# Shaping an antibody interface on Cryptosporidium Elongin-C

The antibody Fv in this study covered a surface of Cryptosporidium Elongin-C made of strands, their adjoining loops and a short helical stretch, rich in charged and polar side chains.

Target sequence: MSENKAEEKLKYVTLISQEGDEFQVETRLTKHIPTLDEKQIKNKTITFDFITSKHMKRVIEYLEFKDNYISRKNNENINFNVDEDEALDLLIIADKLGL

Starting antibody: VH: EVQLQQSGAELVRPGALVKLSCKASGFKYPKMPMHWVKQRPEQGLEWIGRINLGDGKTIYDPKFQGKASITADTSSNTAYLQLSSLTSEDTAVYYCARRNPIEESEIDIYWGQGTSVTVSS VL: DIQMTQSPASLSVSVGETVTITCRASENILESVAWYQQKQGKSPQLLVYAADILADGVPSRFSGSGSGTQYSLKINSLQSEDFGNYYCQHSYNTPSWTFGGGTKLEIK

Predicted starting complex, target first:
Amino acid sequence: MSENKAEEKLKYVTLISQEGDEFQVETRLTKHIPTLDEKQIKNKTITFDFITSKHMKRVIEYLEFKDNYISRKNNENINFNVDEDEALDLLIIADKLGL
Amino acid sequence: EVQLQQSGAELVRPGALVKLSCKASGFKYPKMPMHWVKQRPEQGLEWIGRINLGDGKTIYDPKFQGKASITADTSSNTAYLQLSSLTSEDTAVYYCARRNPIEESEIDIYWGQGTSVTVSS
Amino acid sequence: DIQMTQSPASLSVSVGETVTITCRASENILESVAWYQQKQGKSPQLLVYAADILADGVPSRFSGSGSGTQYSLKINSLQSEDFGNYYCQHSYNTPSWTFGGGTKLEIK
């Protein structure tokens, strides 16, 4: 994370929602989606026809949370909050992504 | 086979109204948004707007609000561009265009052949 | 709105030369850039998307690059069929498409 970041050029992948909206995310976040293969990541654009734009924003927030959690130091208590009205939908999406 | 087939050329009078069509076939994601783009003679490309074929929502460039109306018939996979109160500034080729990811990780954007609209007094 | 400034507006070059066309965005667009070729009387054709991914069937003499606010399309060893107009486009953080002003590539 930290020692190579200043010298490394950031790269992005486009996630496309069910509605066809584009969401650019840093490529390293895709490492947290085990159902993706190298071909999908290499081509830098991935369509998820089961994820609405609203839920895509939440998925990206979770991926950022997970990426940050893995790189954190001890003693920090950070939780990812899920609202009751979205919980079932996000659980189904997480299952399909292998999260 | 992926295709975007646009309607034929139009020669119309100032103040008139014209409705252009774009029929899509062969797309993996048939509800992906359809975009409309204007190109005046020897000029660049101007985005007009799009329609989401899944829910019918439209979004327009502010320059075309009041000028352009985008609709769709999902049963025929056809999008329409209506232009009203035509002036010589509306003389252009009008394209439809749409994303077609060939595989989940690839993007290819297809363009129709264009429809020429000539506004002549 | 995020503007795209494309340069040069025109180029006169010979077959076999290398050409670079540049687009600058007014804000960081996170590589949400596509490049199109348009030959006279034809619709635009996608060359590059996501700043540096070649579209299917595009010859390898074309390449895209860039990050942040600055992006380029490079054509190595120019061929006679490469003359025409080129456009950059972004769709960053918007459902809309924003095109650069275009570059006319002419034979010298």
């Amino acid at each position: 994370m930290s020692e190579n970041k200043a010298e490394e050029k950031l790269k992005y992948v486009t996630l496309i929602s069910q509605e066809g909206d584009e969401f650019q995310v840093e490529t390293r976040l895709t490492k947290h989606i085990p159902t993706l293969d190298e071909k999908q990541i290499k081509n830098k654009t991935i369509t998820f026809d089961f994820i609405t734009s609203k839920h895509m924003k939440r998925v990206i927030e979770y991926l950022e949370f997970k990426d940050n959690y893995i790189s954190r130091k001890n003693n920090e208590n950070i939780n990812f909050n899920v609202d009751e009205d979205e919980a079932l939908d996000l659980l189904i999406i997480a299952d399909k992504l292998g999260l | 086979e992926v295709q975007l087939q646009q309607s034929g050329a139009e020669l119309v009078r100032p103040g008139a109204l014209v409705k252009l069509s774009c029929k899509a076939s062969g797309f993996k994601y048939p509800k992906m948004p359809m975009h409309w783009v204007k190109q005046r003679p020897e000029q660049g490309l101007e985005w007009i707007g799009r329609i989401n074929l899944g829910d019918g929502k439209t979004i327009y460039d502010p320059k075309f609000q009041g000028k352009a109306s985008i609709t769709a018939d999902t049963s025929s996979n056809t999008a329409y561009l209506q232009l009203s109160s035509l002036t010589s500034e509306d003389t252009a080729v009008y394209y439809c265009a749409r994303r077609n990811p060939i595989e989940e990780s690839e993007i290819d954007i297809y363009w129709g052949q264009g429809t020429s609209v000539t506004v002549s007094s | 709105d995020i503007q795209m400034t494309q340069s040069p507006a025109s180029l006169s070059v010979s077959v076999g030369e290398t050409v670079t066309i540049t687009c600058r965005a007014s804000e960081n667009i996170l590589e949400s850039v596509a490049w199109y070729q348009q030959k006279q009387g034809k619709s635009p054709q996608l060359l590059v998307y996501a700043a540096d991914i070649l579209a299917d069937g595009v010859p390898s003499r074309f390449s895209g690059s860039g990050s942040g606010t600055q992006y380029s399309l490079k054509i190595n060893s120019l061929q006679s069929e490469d003359f025409g107009n080129y456009y950059c486009q972004h769709s960053y953080n918007t459902p809309s498409w924003t095109f650069g002003g275009g570059t006319k590539l002419e034979i010298k």

Residues are numbered sequentially along each chain, without an antibody numbering scheme. All structures and binding effects here are predictions, not experimental measurements.

Initially, the heavy chain lay against target K39, Q40, T45, T47 and D49, and formed salt bridges with D21 and E22. The light chain covered target Y12, Q24 and K44. Each trial was compared with the parent sequence, meaning the best design up to that point.

## Heavy-chain CDR-H1 and its partners

Trial 1 combined heavy-chain P to L at position 33 with E to W at position 103, and was predicted to bind more weakly. P33 had grazed target E19 and G20, and E103 had grazed K39. The variant had no reliable pose, so whether either bulkier side chain caused crowding remained unclear.

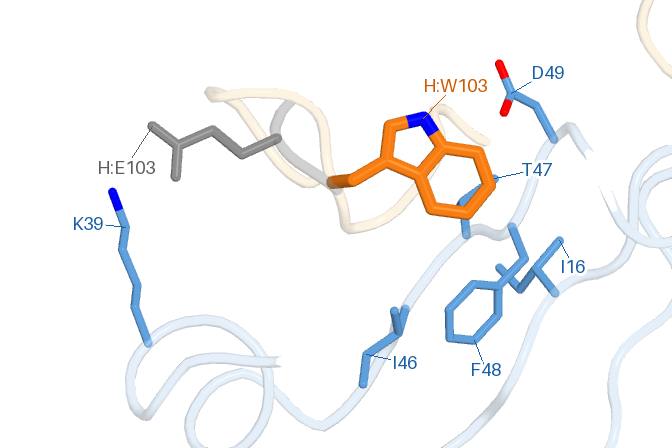
Heavy-chain E to W at position 103, overlaid on the earlier pose near target K39 and T47, with the old side chain gray, the new one orange and target residues blue. In every panel, a dashed line is a polar contact in that particular model; the text counts only contacts that most of the models share.

Trial 2, heavy-chain Y to W at position 29 with light-chain Y to F at position 49, was expected to reduce affinity. Y29 had rested on target T47 and D49, while the framework residue Y49 lightly touched N43 and T45. Both positions stayed aromatic, yet the antibody could not be placed with confidence.

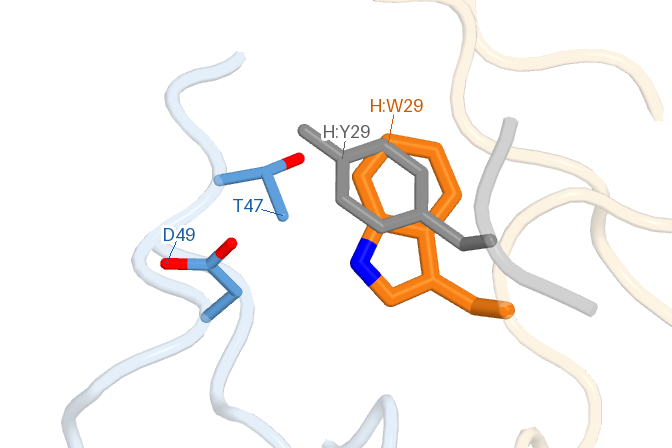
Heavy-chain Y to W at position 29, beside target T47 and D49.

## CDR-H3 along target Q40 to T45

In trial 3, heavy-chain E to P at position 104 and E to G at position 106 raised computed binding. E104 had hydrogen-bonded to target Q40; proline packed against Q40 and bonded to it through its backbone. E106 had only brushed target N43, whereas glycine made a backbone-to-backbone hydrogen bond with T45. Heavy-chain S105 also gained a bond to the Q40 backbone.

Proline restricts a loop and glycine permits unusual turns, so together they may have shaped the backbone to fit. Both mutations entered the parent sequence.

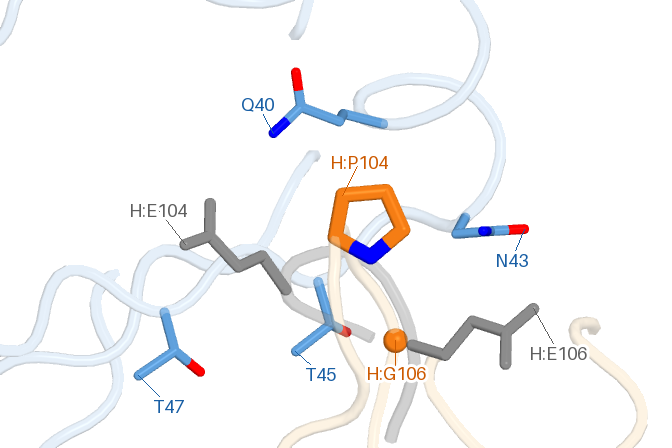
Heavy-chain E to P at position 104 and E to G at position 106, with target Q40, N43 and T45.

Trial 4 paired heavy-chain S to K at position 105 with light-chain Y to F at position 49, and was predicted to be strongly deleterious. S105 had hydrogen-bonded to target Q40 and N43, and Y49 now bonded to the N43 backbone. No dependable pose emerged. Lysine may have been too long, and phenylalanine lacks tyrosine's hydroxyl, but their effects could not be separated.

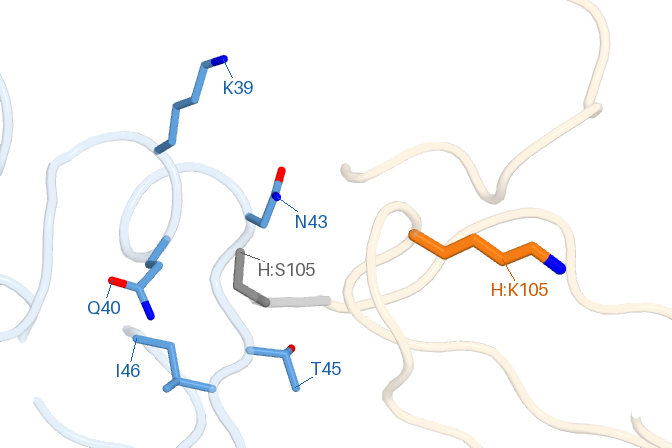
Heavy-chain S to K at position 105, overlaid on the earlier pose near target Q40 and N43.

Trial 5 reverted heavy-chain P to E at position 104, and computed binding fell sharply. The proline's fit against target Q40 gave way to an uncertain pose. This single mutation showed that proline mattered when G106 was present, plausibly by steadying the flexible loop.

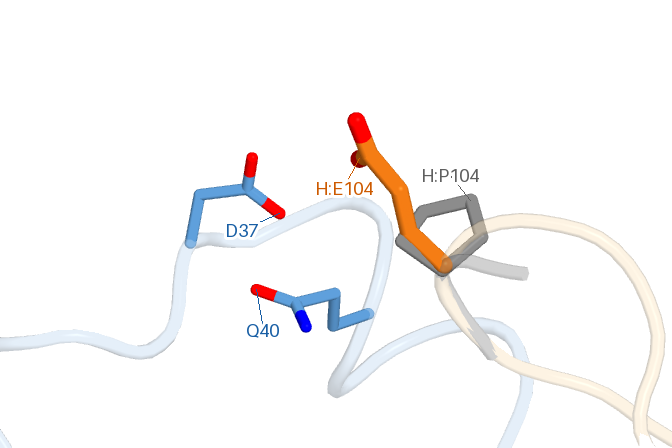
Heavy-chain P to E at position 104, near target D37 and Q40.

## Heavy-chain contacts around target T47 and D49

Trial 6, heavy-chain Y to Q at position 29 and P to K at position 33, was predicted to bind more weakly. Y29 had packed on target D49, but glutamine found no stable partner. Where P33 had lain against target E19 and G20, lysine formed salt bridges with D83 and D85 in a different pose. The new charge pairs evidently did not make up for the original fit.

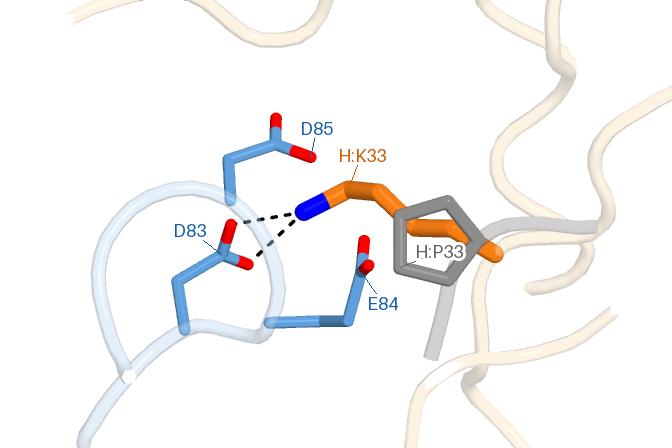
Heavy-chain P to K at position 33 near target D83 and D85, with the old binder overlaid on the new pose.

Heavy-chain Y to N at position 29 and light-chain I to L at position 53, in trial 7, were expected to reduce affinity greatly. Y29 had covered target D49 and I53 had leaned on K44; the variant's placement was unreliable. Losing the ring or shifting the aliphatic branch could each have disturbed packing.

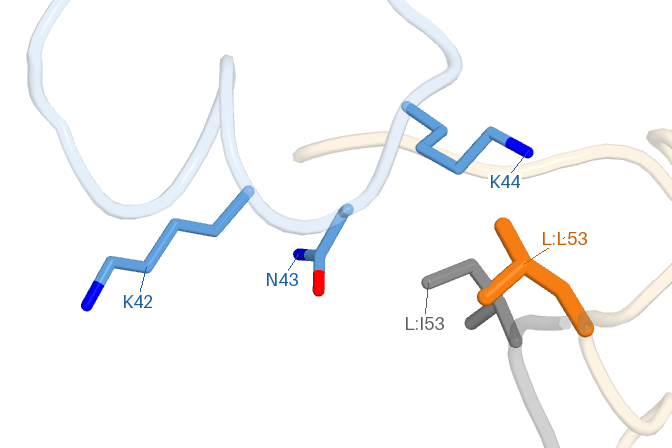
Light-chain I to L at position 53, near target K42, N43 and K44.

Trial 8 changed heavy-chain P to L at position 101 and was predicted to bind far more weakly. Proline had packed against target T47, and leucine yielded no convincing pose. Since both are nonpolar, the ring's shape or its restraint on CDR-H3 probably mattered more than hydrophobicity.

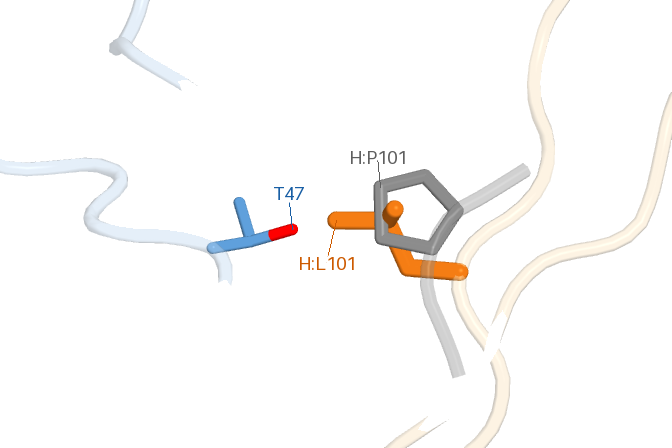
Heavy-chain P to L at position 101, beside target T47.

## CDR-L1 at target Y12 and Q24

Trial 9 changed light-chain L to K at position 30 and was predicted to be beneficial. Both side chains packed on target Y12 and Q24, so the contacts did not explain the gain. Lysine may have supplied similar packing while offering a charged tip to water. It joined the parent sequence.

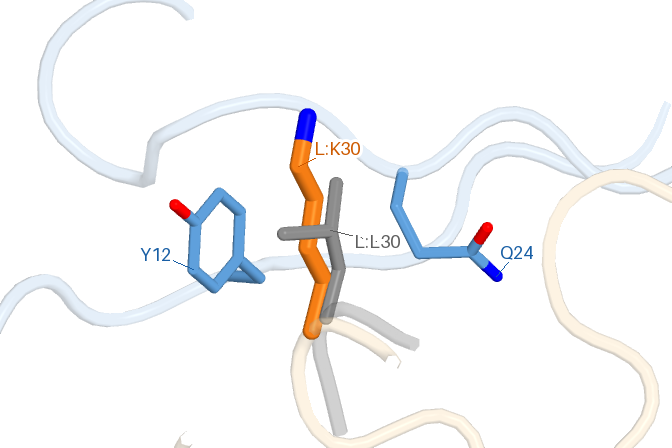
Light-chain L to K at position 30, with target Y12 and Q24.

With light-chain K to F at position 30, in trial 10, computed binding went down. Phenylalanine kept the contact with target Y12 but lost Q24, suggesting that a rigid ring spanned this site less well than a flexible chain.

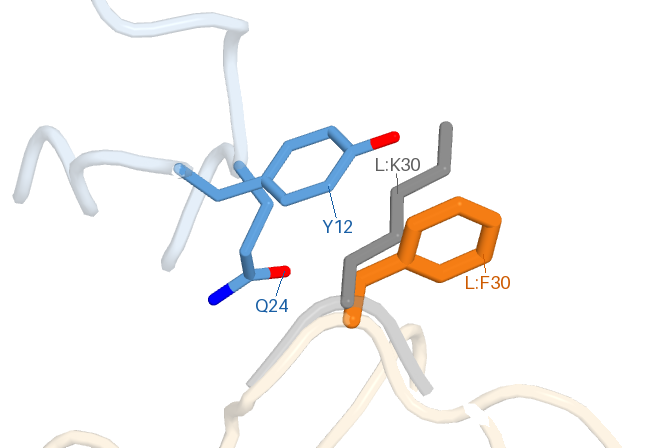
Light-chain K to F at position 30, with target Y12 and Q24.

## The target strand and loop from K44 to T47

Trial 11, heavy-chain P to T at position 101, was expected to lower affinity substantially. Threonine scarcely reached target T47, where proline had packed, and heavy-chain P104 lost its hold on Q40. That more distant loss supported the idea that P101 organized the loop.

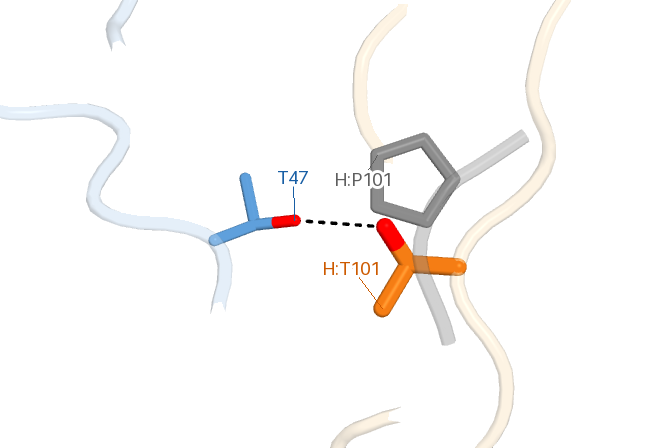
Heavy-chain P to T at position 101, beside target T47.

Trial 12 combined heavy-chain Y to R at position 29 with light-chain E to R at position 31, and computed binding dropped steeply. Y29 had packed on target T47 and D49, and E31 had formed a salt bridge with K44. No trustworthy pose remained. Reversing the charge beside K44 could have introduced repulsion, although the tyrosine was lost too.

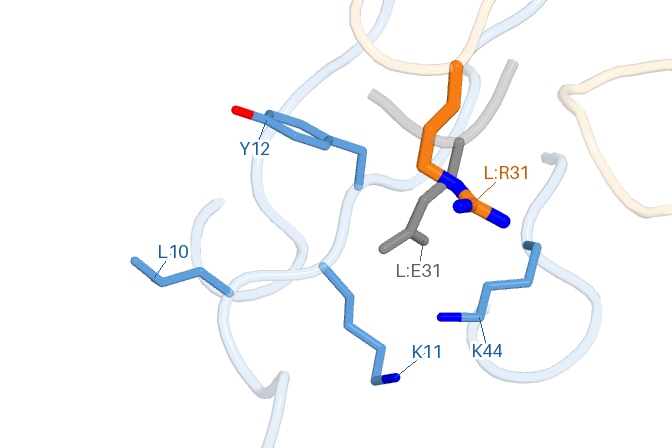
Light-chain E to R at position 31, near target K11, Y12 and K44.

In trial 13, heavy-chain I to F at position 107 and light-chain I to W at position 53 were predicted to be highly deleterious. F107 still packed on target T45, and W53 extended the contact with K44 to K42 and N43. Heavy-chain R99 and S105 gained packing on target I16 and N43, respectively, but light-chain Y49 lost its bond to the N43 backbone. The added bulk may have disturbed that polar fit.

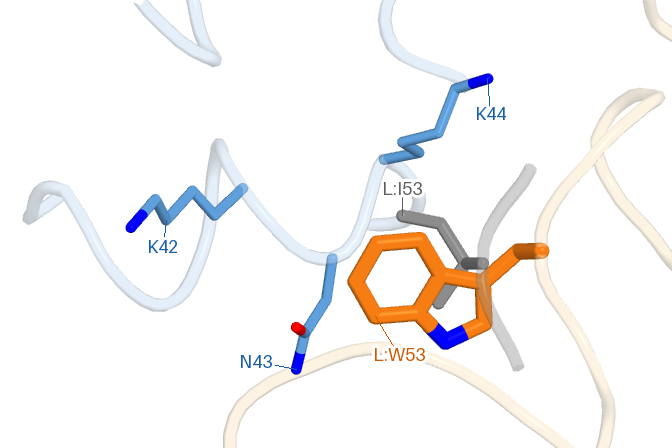
Light-chain I to W at position 53, against target K42, N43 and K44.

## Contacts at target E22, N43 and K44

Trial 14, heavy-chain R to K at position 99 and S to G at position 105, was expected to enhance affinity. Lysine preserved arginine's packing and salt bridge with target E22. Glycine gave up serine's contacts with Q40 and bonded to N43 through its backbone. Heavy-chain P104 left Q40 to pack on target K39 and make a backbone hydrogen bond to N43, while heavy-chain N52 gained a bond to the E19 backbone.

The loop apparently settled into a better fit, though neither mutation was tested alone. Both passed into the parent sequence.

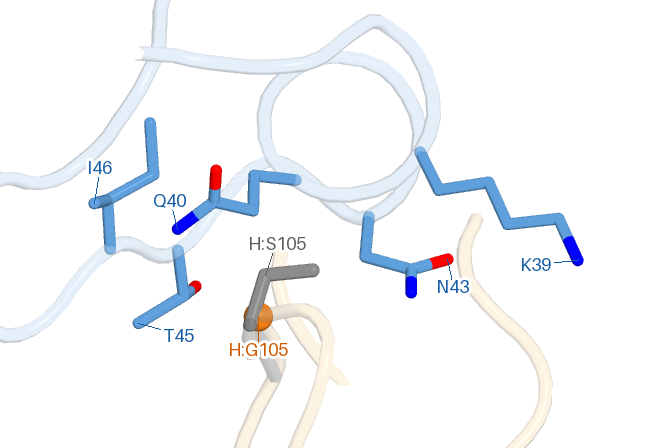
Heavy-chain S to G at position 105, near target K39, Q40 and N43.

Trial 15, light-chain E to L at position 31 and A to I at position 50, was predicted to bind much more weakly. Leucine still touched target Y12 but could not form glutamate's salt bridge with K44. A50 had packed on K44 and made a backbone hydrogen bond to it; isoleucine instead met T14 and T45. The pose shifted, and despite some new heavy-chain contacts, N52 lost its bond to target E19 and P104 its packing on K39. Releasing K44 plausibly unsettled the wider interface.

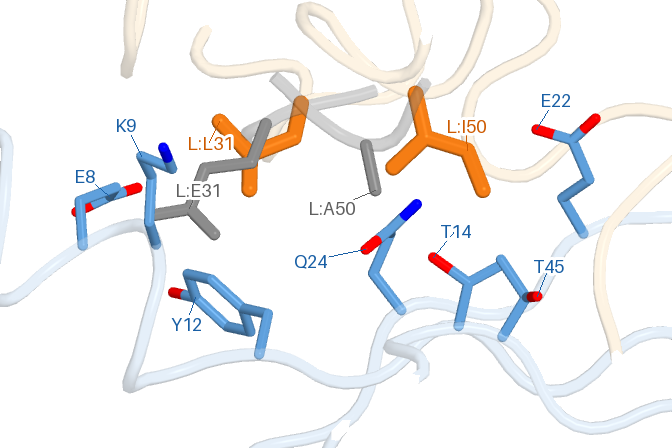
Light-chain E to L at position 31 and A to I at position 50, near target Y12, T14 and T45.

## What the target favors

The best design came from trial 14. It carried heavy-chain K99, P104, G105 and G106 plus light-chain K30, had a confidently modelled interface, and was predicted to bind far more tightly than the starting antibody.

Final antibody: VH: EVQLQQSGAELVRPGALVKLSCKASGFKYPKMPMHWVKQRPEQGLEWIGRINLGDGKTIYDPKFQGKASITADTSSNTAYLQLSSLTSEDTAVYYCARKNPIEPGGIDIYWGQGTSVTVSS VL: DIQMTQSPASLSVSVGETVTITCRASENIKESVAWYQQKQGKSPQLLVYAADILADGVPSRFSGSGSGTQYSLKINSLQSEDFGNYYCQHSYNTPSWTFGGGTKLEIK

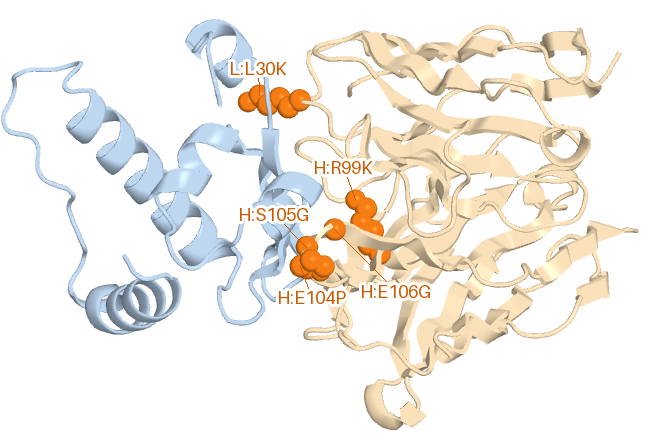
The final complex, with the target pale blue, the binder pale orange and side chains that differ from the start as orange spheres.

The predictions favored a CDR-H3 that met target K39, N43, T45 and T47 largely through its shape and backbone, with prolines at heavy-chain 101 and 104 and glycines at 105 and 106. Positive heavy-chain R50 and K99 faced target D21 and E22, while acidic light-chain E31 and D52 held K44. Flexible light-chain K30 suited target Y12 and Q24.

They also favored keeping heavy-chain Y29, P33 and I107 and light-chain Y49, A50 and I53, although these were only mutated in pairs. The changes to avoid were replacing the CDR-H3 prolines, removing the negative charge at light-chain 31, and adding bulk around target N43 to T45.